Notes on a nanobody against a DUF2190 domain-containing protein

The target was a DUF2190 domain-containing protein from Methylobacterium; the sequence used may be a single domain of it. Its sequence was: MATNTAPVQPPAREYRAQVSHTVRRSVSFSDSTFVMPASIPAGALITSTQVLVATAFSAGAALTVGSAPGGNDIVAAADSAVTAAGVKRPDTATLKGPLAADTTLYGTITGGPAAGQAVVVFHYVPNNDA
The binder was a nanobody of 124 residues, and the first template was: QVQLQESGGGLVQAGESLRLSCAASGGTHSIKIMGWFRQAPGKEREFVASIVLSDGNTYAMDFVKGRFTISRDNSKNTLYLQMNSLKPEDTAVYYCAAQLYYGDLSKEEDYDYWGQGTQVTVSS

Modelled complex:
Amino acid sequence: MATNTAPVQPPAREYRAQVSHTVRRSVSFSDSTFVMPASIPAGALITSTQVLVATAFSAGAALTVGSAPGGNDIVAAADSAVTAAGVKRPDTATLKGPLAADTTLYGTITGGPAAGQAVVVFHYVPNNDA
Amino acid sequence: QVQLQESGGGLVQAGESLRLSCAASGGTHSIKIMGWFRQAPGKEREFVASIVLSDGNTYAMDFVKGRFTISRDNSKNTLYLQMNSLKPEDTAVYYCAAQLYYGDLSKEEDYDYWGQGTQVTVSS
């Protein structure tokens, strides 16, 4: 019976702050804009940005994601690589956090593609002491 | 259910300004996005501008940037379209629309509720 040597649990706040949160959305060639279904909270760090291309978009297509409509500060067009199927991990955009405010993410699909399907996925960790 | 009613249309001369209003009622808490569309005679309805209600961010077509401004009065559930420097090609029925989900800001089939429209006529 180990009644007198149980480990001390870390504070609950630290466990919650280490949990990765996910925001995702399916998009297709028929979309010209999209809005991610949840905002990322102030103070959060975006730890992973992925575009999962299930069906390659037509030649000339690109995908952007920004903190404002039409923006590209999270996923730049040059990094999206959506004309080939596979998992894309665009990583050259500058906005990773900590976010100054609760941030809604806005996407565009450019080039007027006639084909393409993808899932846009973000992972983030919230502020430890928010 | 959400109801939308436009007002403020009319006949104006080229170069003049007009402000359209859209009053929203019934279930307005659920609205995520509001926007303006227009339909000229014999043409398809086209997107003009939209606003995301959670953060006030706006999205507008290039042909109206610098001339039209979309805005909202949160306390009155009213959407506005300020139209400056009007041209005869702006003549159309203008529609207010709303989304209850986060869809495409510019795609009319993603808007769930629509007003009856208000006529804007710009004479040369």

Residues in both chains are numbered sequentially from the first one shown, so binder numbers follow no antibody scheme. The structures and every reported effect were computed, the effects resting on how a structure prediction model scored the interface; nothing was measured.

The site on the target combined a strand carrying T33, F34 and V35 with neighboring loops. R25 and D31 supplied opposite charges close together, while V35, P37, P69 and Y106 offered greasier surface. The binder met it with its second and third CDR loops. In CDR2, V52 packed against target Y106, D55 hydrogen-bonded to Y106, N57 lay against P69 and Y106, and Y59 lay against T33 and P69. In CDR3, Y102 packed on V35 and P37, L105 on V35 and P69, D104 hydrogen-bonded to S32 and T33 despite sitting near the like-charged D31, and S106 hydrogen-bonded to S32. Each mutant below was compared with the template of the moment.

The first mutant carried T to Y at position 58, in CDR2. The threonine made only marginal contact with target P69, at the fringe of the interface. The mutation was predicted to weaken binding to the target, so the template was unchanged. The tyrosine also made only marginal contact with P69. Its larger ring evidently found no new partner, but the contacts do not explain why the result was worse.

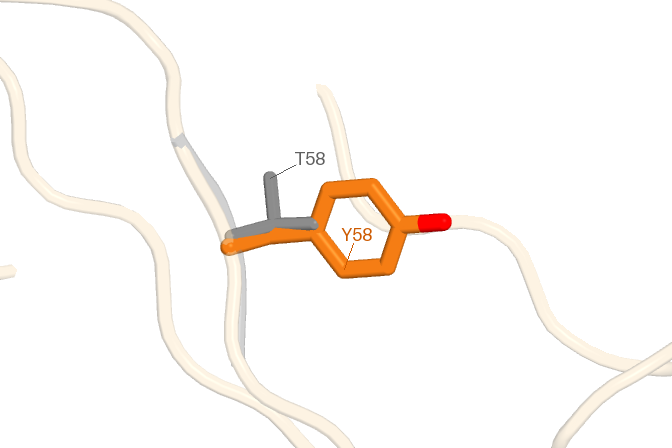
T58Y in close-up, with the old side chain gray and the new one orange; no target residue, which would be blue, is close enough to be drawn. In every panel, a dashed line is a polar contact in that particular model; a bond that most other predictions lack is treated as absent in the text.

The next mutation was S to R at position 54, also in CDR2. The serine was small and just reached target T104. The binder bearing R54 was predicted to stick to the target better than the template, and it became the new template. The arginine side chain hydrogen-bonded to T104 and to the backbone of M36 and P37, and packed on A38, S39 and T104. A long, polar side chain probably suited this spot because it could reach a loop that serine could not.

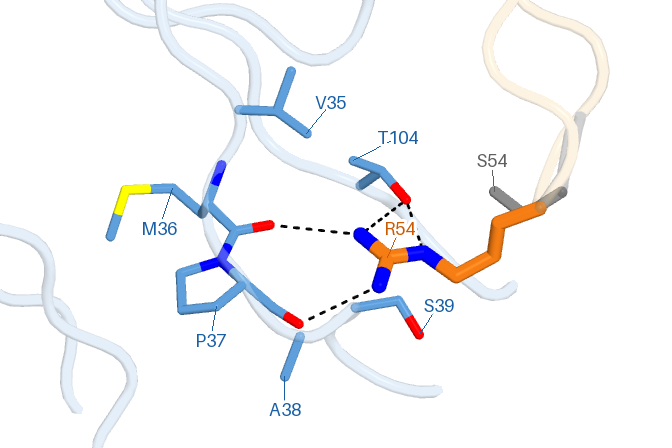
S54R in close-up, with target residues V35, M36, P37, A38, S39 and T104.

At position 104 in CDR3, D was changed to N. The aspartate hydrogen-bonded to the side chains of target S32 and T33 and to their backbone, packed on T33, and sat near the negative charge of D31. The mutation was a predicted loss for binding, and D104 stayed. The asparagine kept the side-chain hydrogen bonds and the packing on T33 but lost those to the backbone, and the neighboring S106 let go of S32. Removing a charge near D31 might have been expected to help; the thinner hydrogen bonding probably outweighed it.

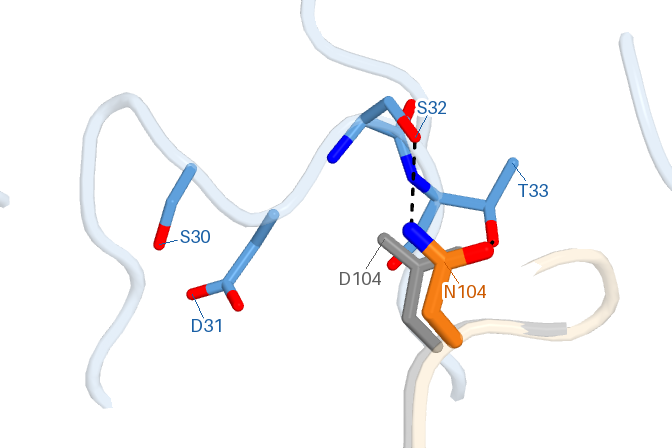
D104N in close-up, with target residues S30, D31, S32 and T33.

The next mutant had Y to R at position 102, in CDR3. The tyrosine packed on target V35, while its backbone hydrogen-bonded to R25. In the R102 variant, recognition of the target was predicted to be far poorer than in the template, which was kept. The model could not place this variant with confidence, so its contacts cannot be read. A likely reason is that arginine gave up the aromatic ring over V35 and brought positive charge toward R25.

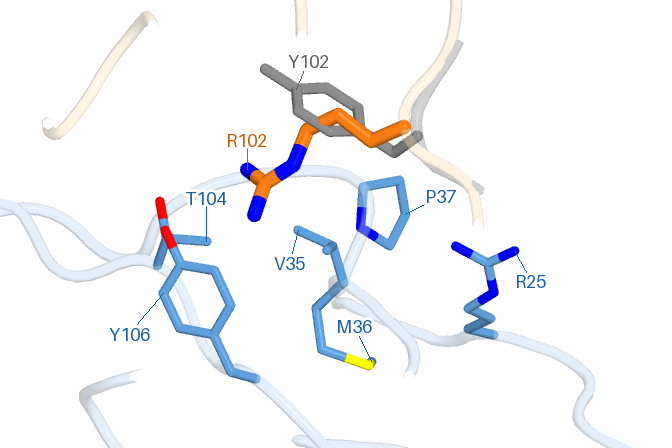
Y102R in close-up, laid onto the earlier design's pose, with target residues R25, V35, M36, P37, T104 and Y106.

Position 106, in CDR3, was then changed from S to N. The serine hydrogen-bonded to target S32. The binder was changed by one modestly larger polar side chain, and the predicted consequence for binding was enhancement; N106 entered the template. The asparagine made the same hydrogen bond to S32. Around it, N57 gained a hydrogen bond to Y106, Y59 gained one to T33, and G103 paired backbone to backbone with V35, while D104 lost several bonds to S32 and T33. The benefit may therefore have come from a resettled loop more than from N106's own contact.

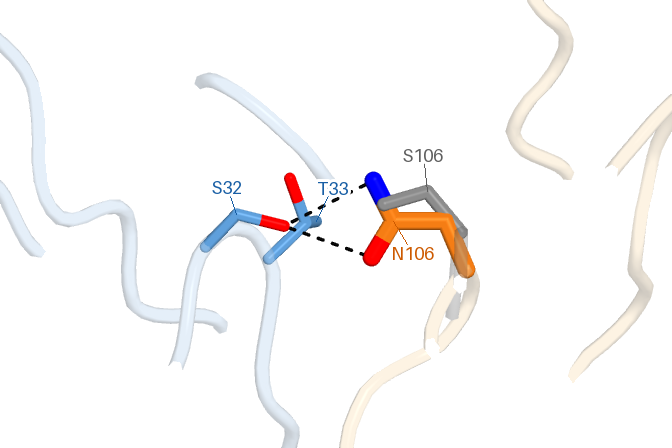
S106N in close-up, with target residues S32 and T33.

G to D at position 103 came next. The glycine, in CDR3, had only its backbone pairing with target V35 to offer. The mutation was predicted to leave binding to the target about as it was, and it was not carried forward. The aspartate kept that pairing and formed a salt bridge with R25, but it also sat near the like charge of D31. Elsewhere, Y102 lost its backbone hydrogen bond to R25, L105 lost its packing on T33, and K107 exchanged one hydrogen bond to S30 for another, to that residue's backbone. The gains and losses plausibly offset each other.

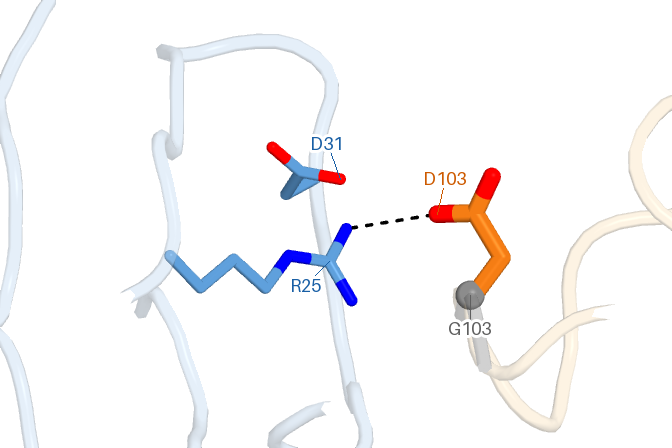
G103D in close-up, with target residues R25 and D31.

At position 101 in CDR3, Y was changed to E. The tyrosine had no lasting contact with the target. The binder bearing E101 was predicted to stick to the target about as well as the template, which was left alone. The glutamate made no lasting contact either, though D104 lost a salt bridge it had held with R25. With neither side chain engaging the target, a small effect was reasonable.

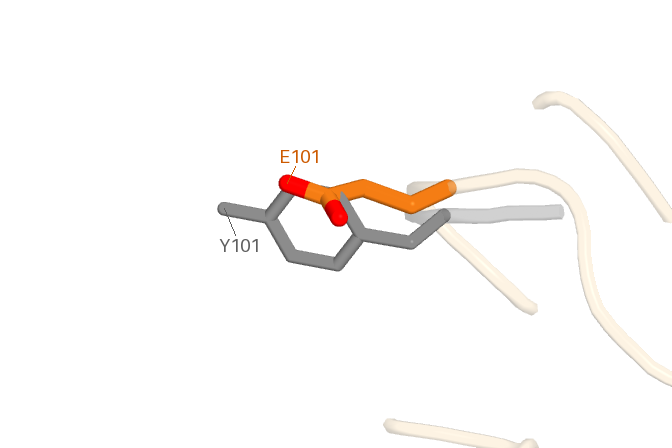
Y101E in close-up, where no target residue is close enough to be drawn.

Position 104 was revisited with D to L. In the current template, the aspartate formed a salt bridge with target R25, hydrogen-bonded to the backbone of S32, and packed on D31, T33 and F34, still close to the charge of D31. The mutation was a large predicted loss for binding, and it was dropped. No reliable pose emerged for the variant. Leucine can neither pair with R25 nor hydrogen-bond through its side chain, which probably left this polar patch unsatisfied.

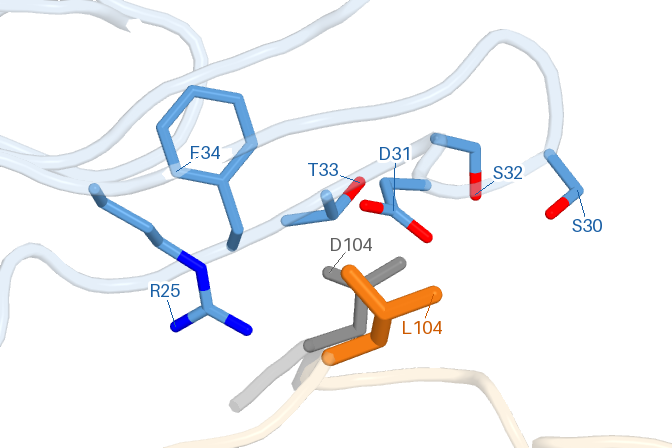
D104L in close-up, with target residues R25, S30, D31, S32, T33 and F34.

The same aspartate, with the same contacts, was then replaced by tryptophan: D to W at position 104. In the W104 variant, recognition of the target was predicted to be far poorer than in the template, so D104 remained. The tryptophan packed on V27, T33 and F34, but the salt bridge to R25 and the hydrogen bond to S32 were gone. In CDR2, R54 lost its bond to the backbone of M36 and its packing on A38, and D55 lost its bond to T104. Added aromatic contact apparently did not repay the lost polar ones.

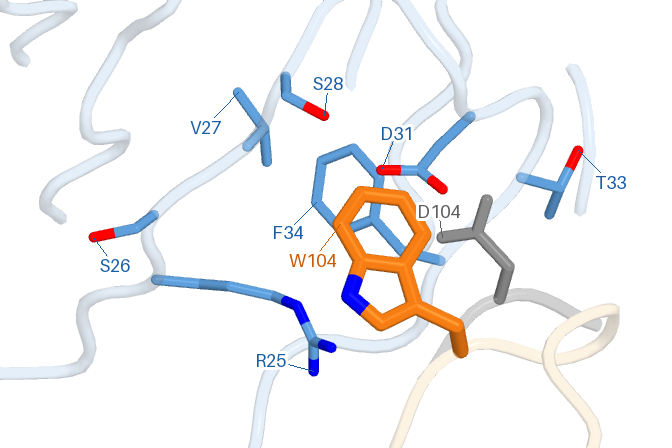
D104W in close-up, with target residues R25, S26, V27, S28, D31, T33 and F34.

In CDR2, D was changed to N at position 55. The aspartate hydrogen-bonded to target T104 and Y106. The binder was changed by little more than the loss of one negative charge, yet the predicted consequence for binding was severe impairment, and D55 was retained. The variant's placement was too uncertain to show which contacts survived. Since asparagine is similar in size and can also hydrogen-bond, the charge itself probably mattered here.

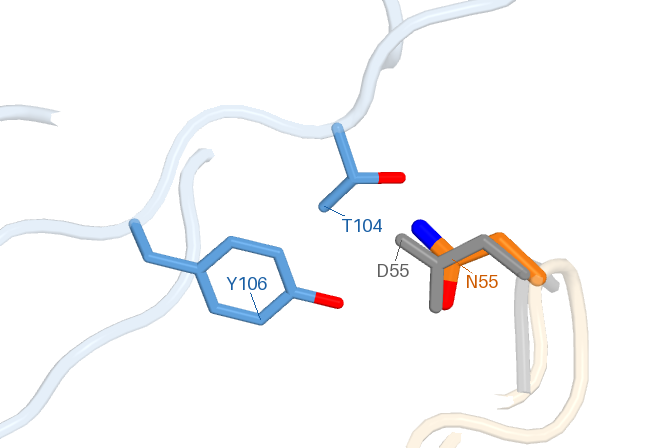
D55N in close-up, laid onto the earlier design's pose, with target residues T104 and Y106.

Position 54 was tested again, with R to Y. The arginine hydrogen-bonded to target T104 and to the backbone of M36, and packed on A38, S39 and T104. The mutation was predicted to weaken binding to the target greatly, and R54 was kept. The model gave no trustworthy pose for the tyrosine. A tyrosine side chain has no positive charge and fewer hydrogen-bonding groups than arginine, so it probably could not replace that spread of contacts.

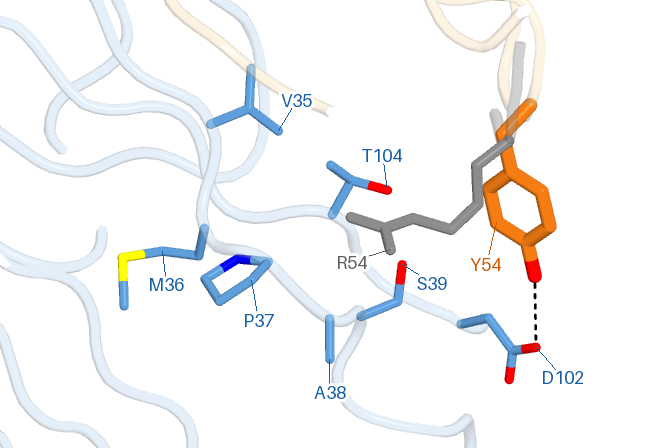
R54Y in close-up, with target residues V35, M36, P37, A38, S39, D102 and T104.

A triple mutant combined R to Q at position 54, Y to V at position 102 and D to H at position 104. R54 held the M36, A38, S39 and T104 region of the target; Y102 packed on V35 and P37, with its backbone bonded to R25; D104 bridged to R25 and bonded to the backbone of S32. The binder bearing all three was predicted to stick to the target far worse than the template, and none was carried forward. No confident arrangement was available for any of the new side chains. Three contact residues had changed at once, so the loss cannot be assigned to one of them.

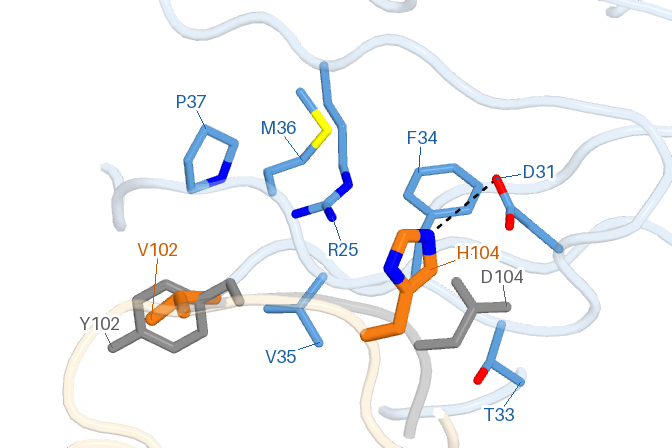
D104H and Y102V in close-up, with target residues R25, D31, T33, F34, V35, M36 and P37.

Another triple mutant joined Y to L at position 102, G to D at position 103 and N to L at position 106. Y102 packed on target V35 and P37, G103 paired with the backbone of V35, and N106 hydrogen-bonded to S32. Together the mutations were a large predicted loss for binding, and the template stood. Again the pose was too uncertain to read. G103D alone had been close to neutral, which points toward the two leucines or the combination; L106 could no longer offer a side-chain hydrogen bond to S32.

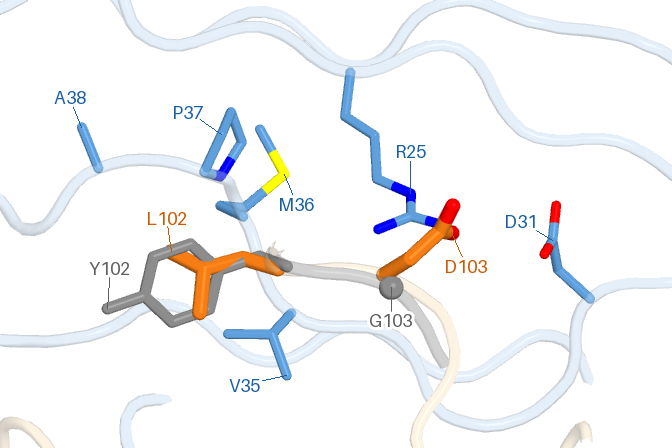
Y102L and G103D in close-up, laid onto the earlier design's pose, with target residues R25, D31, V35, M36, P37 and A38.

N to V at position 57, in CDR2, followed. The asparagine packed on target P69 and Y106 and hydrogen-bonded to Y106. In the V57 variant, recognition of the target was predicted to be poorer than in the template, so N57 stayed. The valine still packed on both residues, but the hydrogen bond to Y106 was gone. That loss is the likely reason, since the packing partners were unchanged.

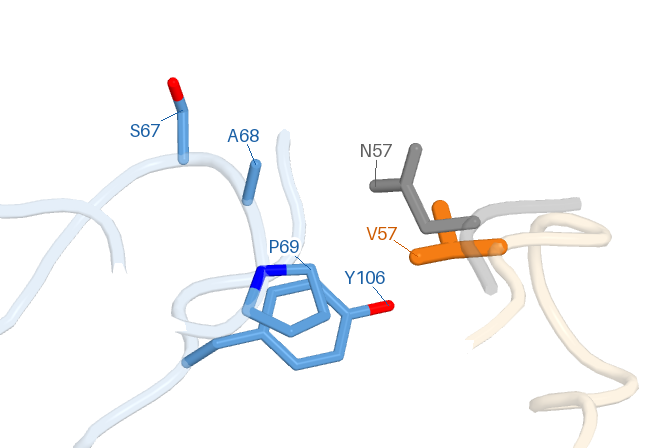
N57V in close-up, with target residues S67, A68, P69 and Y106.

The next mutant combined H to F at position 29 in CDR1 with G to N at position 103 and D to N at position 104 in CDR3. H29 had no lasting target contact, G103 paired with the backbone of target V35, and D104 held its salt bridge to R25 beside the like charge of D31. The binder was changed at three places, and the predicted consequence for binding was enhancement; all three mutations entered the template. N103 kept the backbone pairing and added a hydrogen bond to R25. N104 hydrogen-bonded to D31 and to the backbone of S32, and kept its packing on D31, T33 and F34. F29 still touched nothing steadily. K107 gained a bond to the backbone of S30, while R54 lost its bond to the backbone of M36, Y102 its backbone bond to R25, and L105 its packing on T33. Neutral amides may have suited the closely spaced R25 and D31, but the separate contributions are unknown, and D104N alone had done worse in an earlier template.

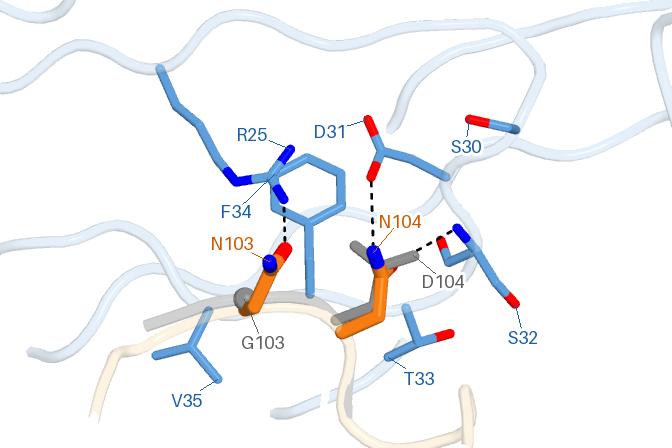
D104N and G103N in close-up, with target residues R25, S30, D31, S32, T33, F34 and V35.

From this template, N was changed to Y at position 104. The asparagine bonded to target D31 and to the backbone of S32, and packed on D31, T33 and F34. The mutation was predicted to weaken binding to the target greatly, and N104 was kept. The tyrosine packed on S32 and F34, and L105 regained packing on T33, but both of N104's hydrogen bonds were lost, along with those from Y59 to T33 and from K107 to the backbone of S30. As with tryptophan, a bulky ring probably cost more polar contact than it returned.

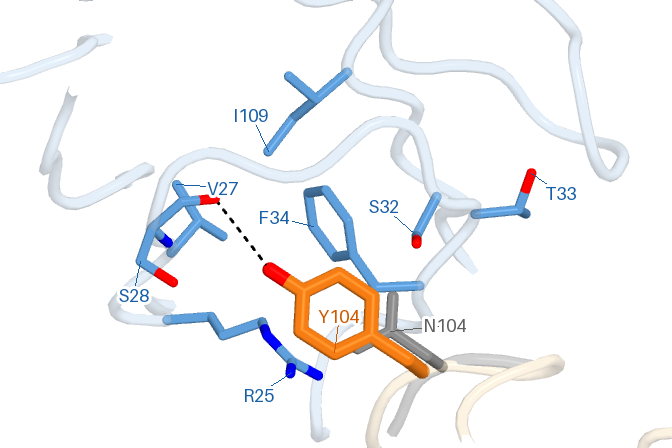
N104Y in close-up, with target residues R25, V27, S28, S32, T33, F34 and I109.

N to K at position 104 began from the same asparagine contacts with D31, S32, T33 and F34. The binder bearing K104 was predicted to stick to the target far worse than the template, which remained in place. The model did not settle on a dependable pose. A positive charge could have been drawn to D31 but repelled by R25, so the contacts alone do not explain the size of the loss.

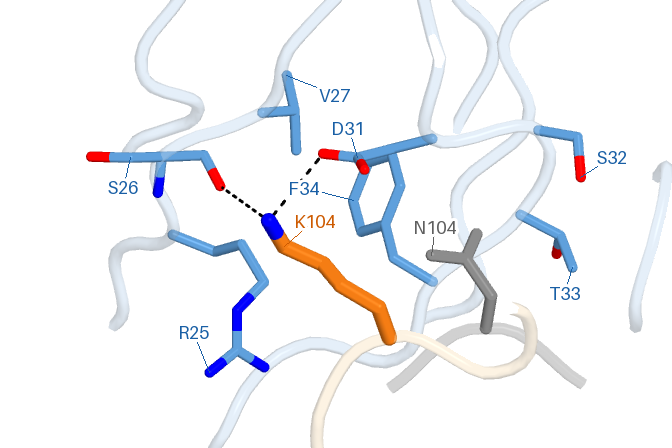
N104K in close-up, with target residues R25, S26, V27, D31, S32, T33 and F34.

The best design overall was therefore the template carrying S54R, S106N, H29F, G103N and D104N, predicted to bind far better than the starting nanobody, with a confidently modelled interface. Its sequence was: QVQLQESGGGLVQAGESLRLSCAASGGTFSIKIMGWFRQAPGKEREFVASIVLRDGNTYAMDFVKGRFTISRDNSKNTLYLQMNSLKPEDTAVYYCAAQLYYNNLNKEEDYDYWGQGTQVTVSS

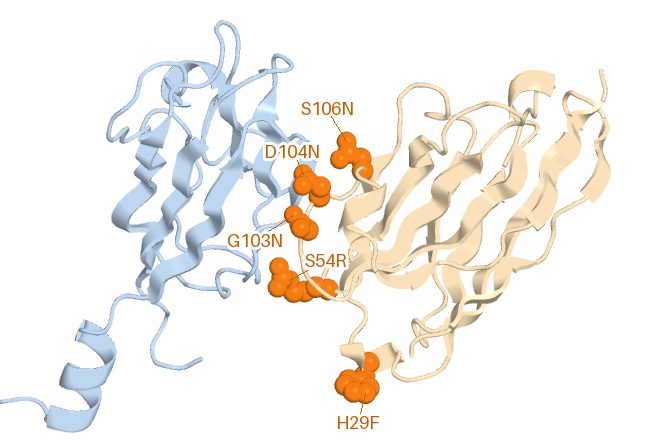
The whole final complex, with the target pale blue, the binder pale orange, and the side chains that differ from the start shown as orange spheres.

Taken together, the predictions favored a binder that was polar in the right places and greasy in a few others. In CDR2, they favored a long arginine at 54 reaching toward S39 and T104 of the target, an aspartate at 55 for T104 and Y106, and an asparagine at 57 that both packs on Y106 and hydrogen-bonds to it. V52 and Y59 added packing but were never varied. In CDR3, they favored an aromatic tyrosine at 102 against V35 and P37; arginine there was much worse, while valine and leucine were tried only in combinations. L105, also never varied, packed on V35, P69 and Y106.

Position 104 wanted a small polar side chain between R25 and D31. Aspartate and asparagine each served, depending on the surrounding sequence, while leucine, tryptophan, tyrosine and lysine were all much worse. Asparagine at 106 was favored over serine beside S32. Asparagine at 103 was promising for R25, though its benefit was never separated from those of F29 and N104. The changes to avoid were large rings or greasy side chains at 104, loss of the charge at 55, and loss of the hydrogen bond at 57.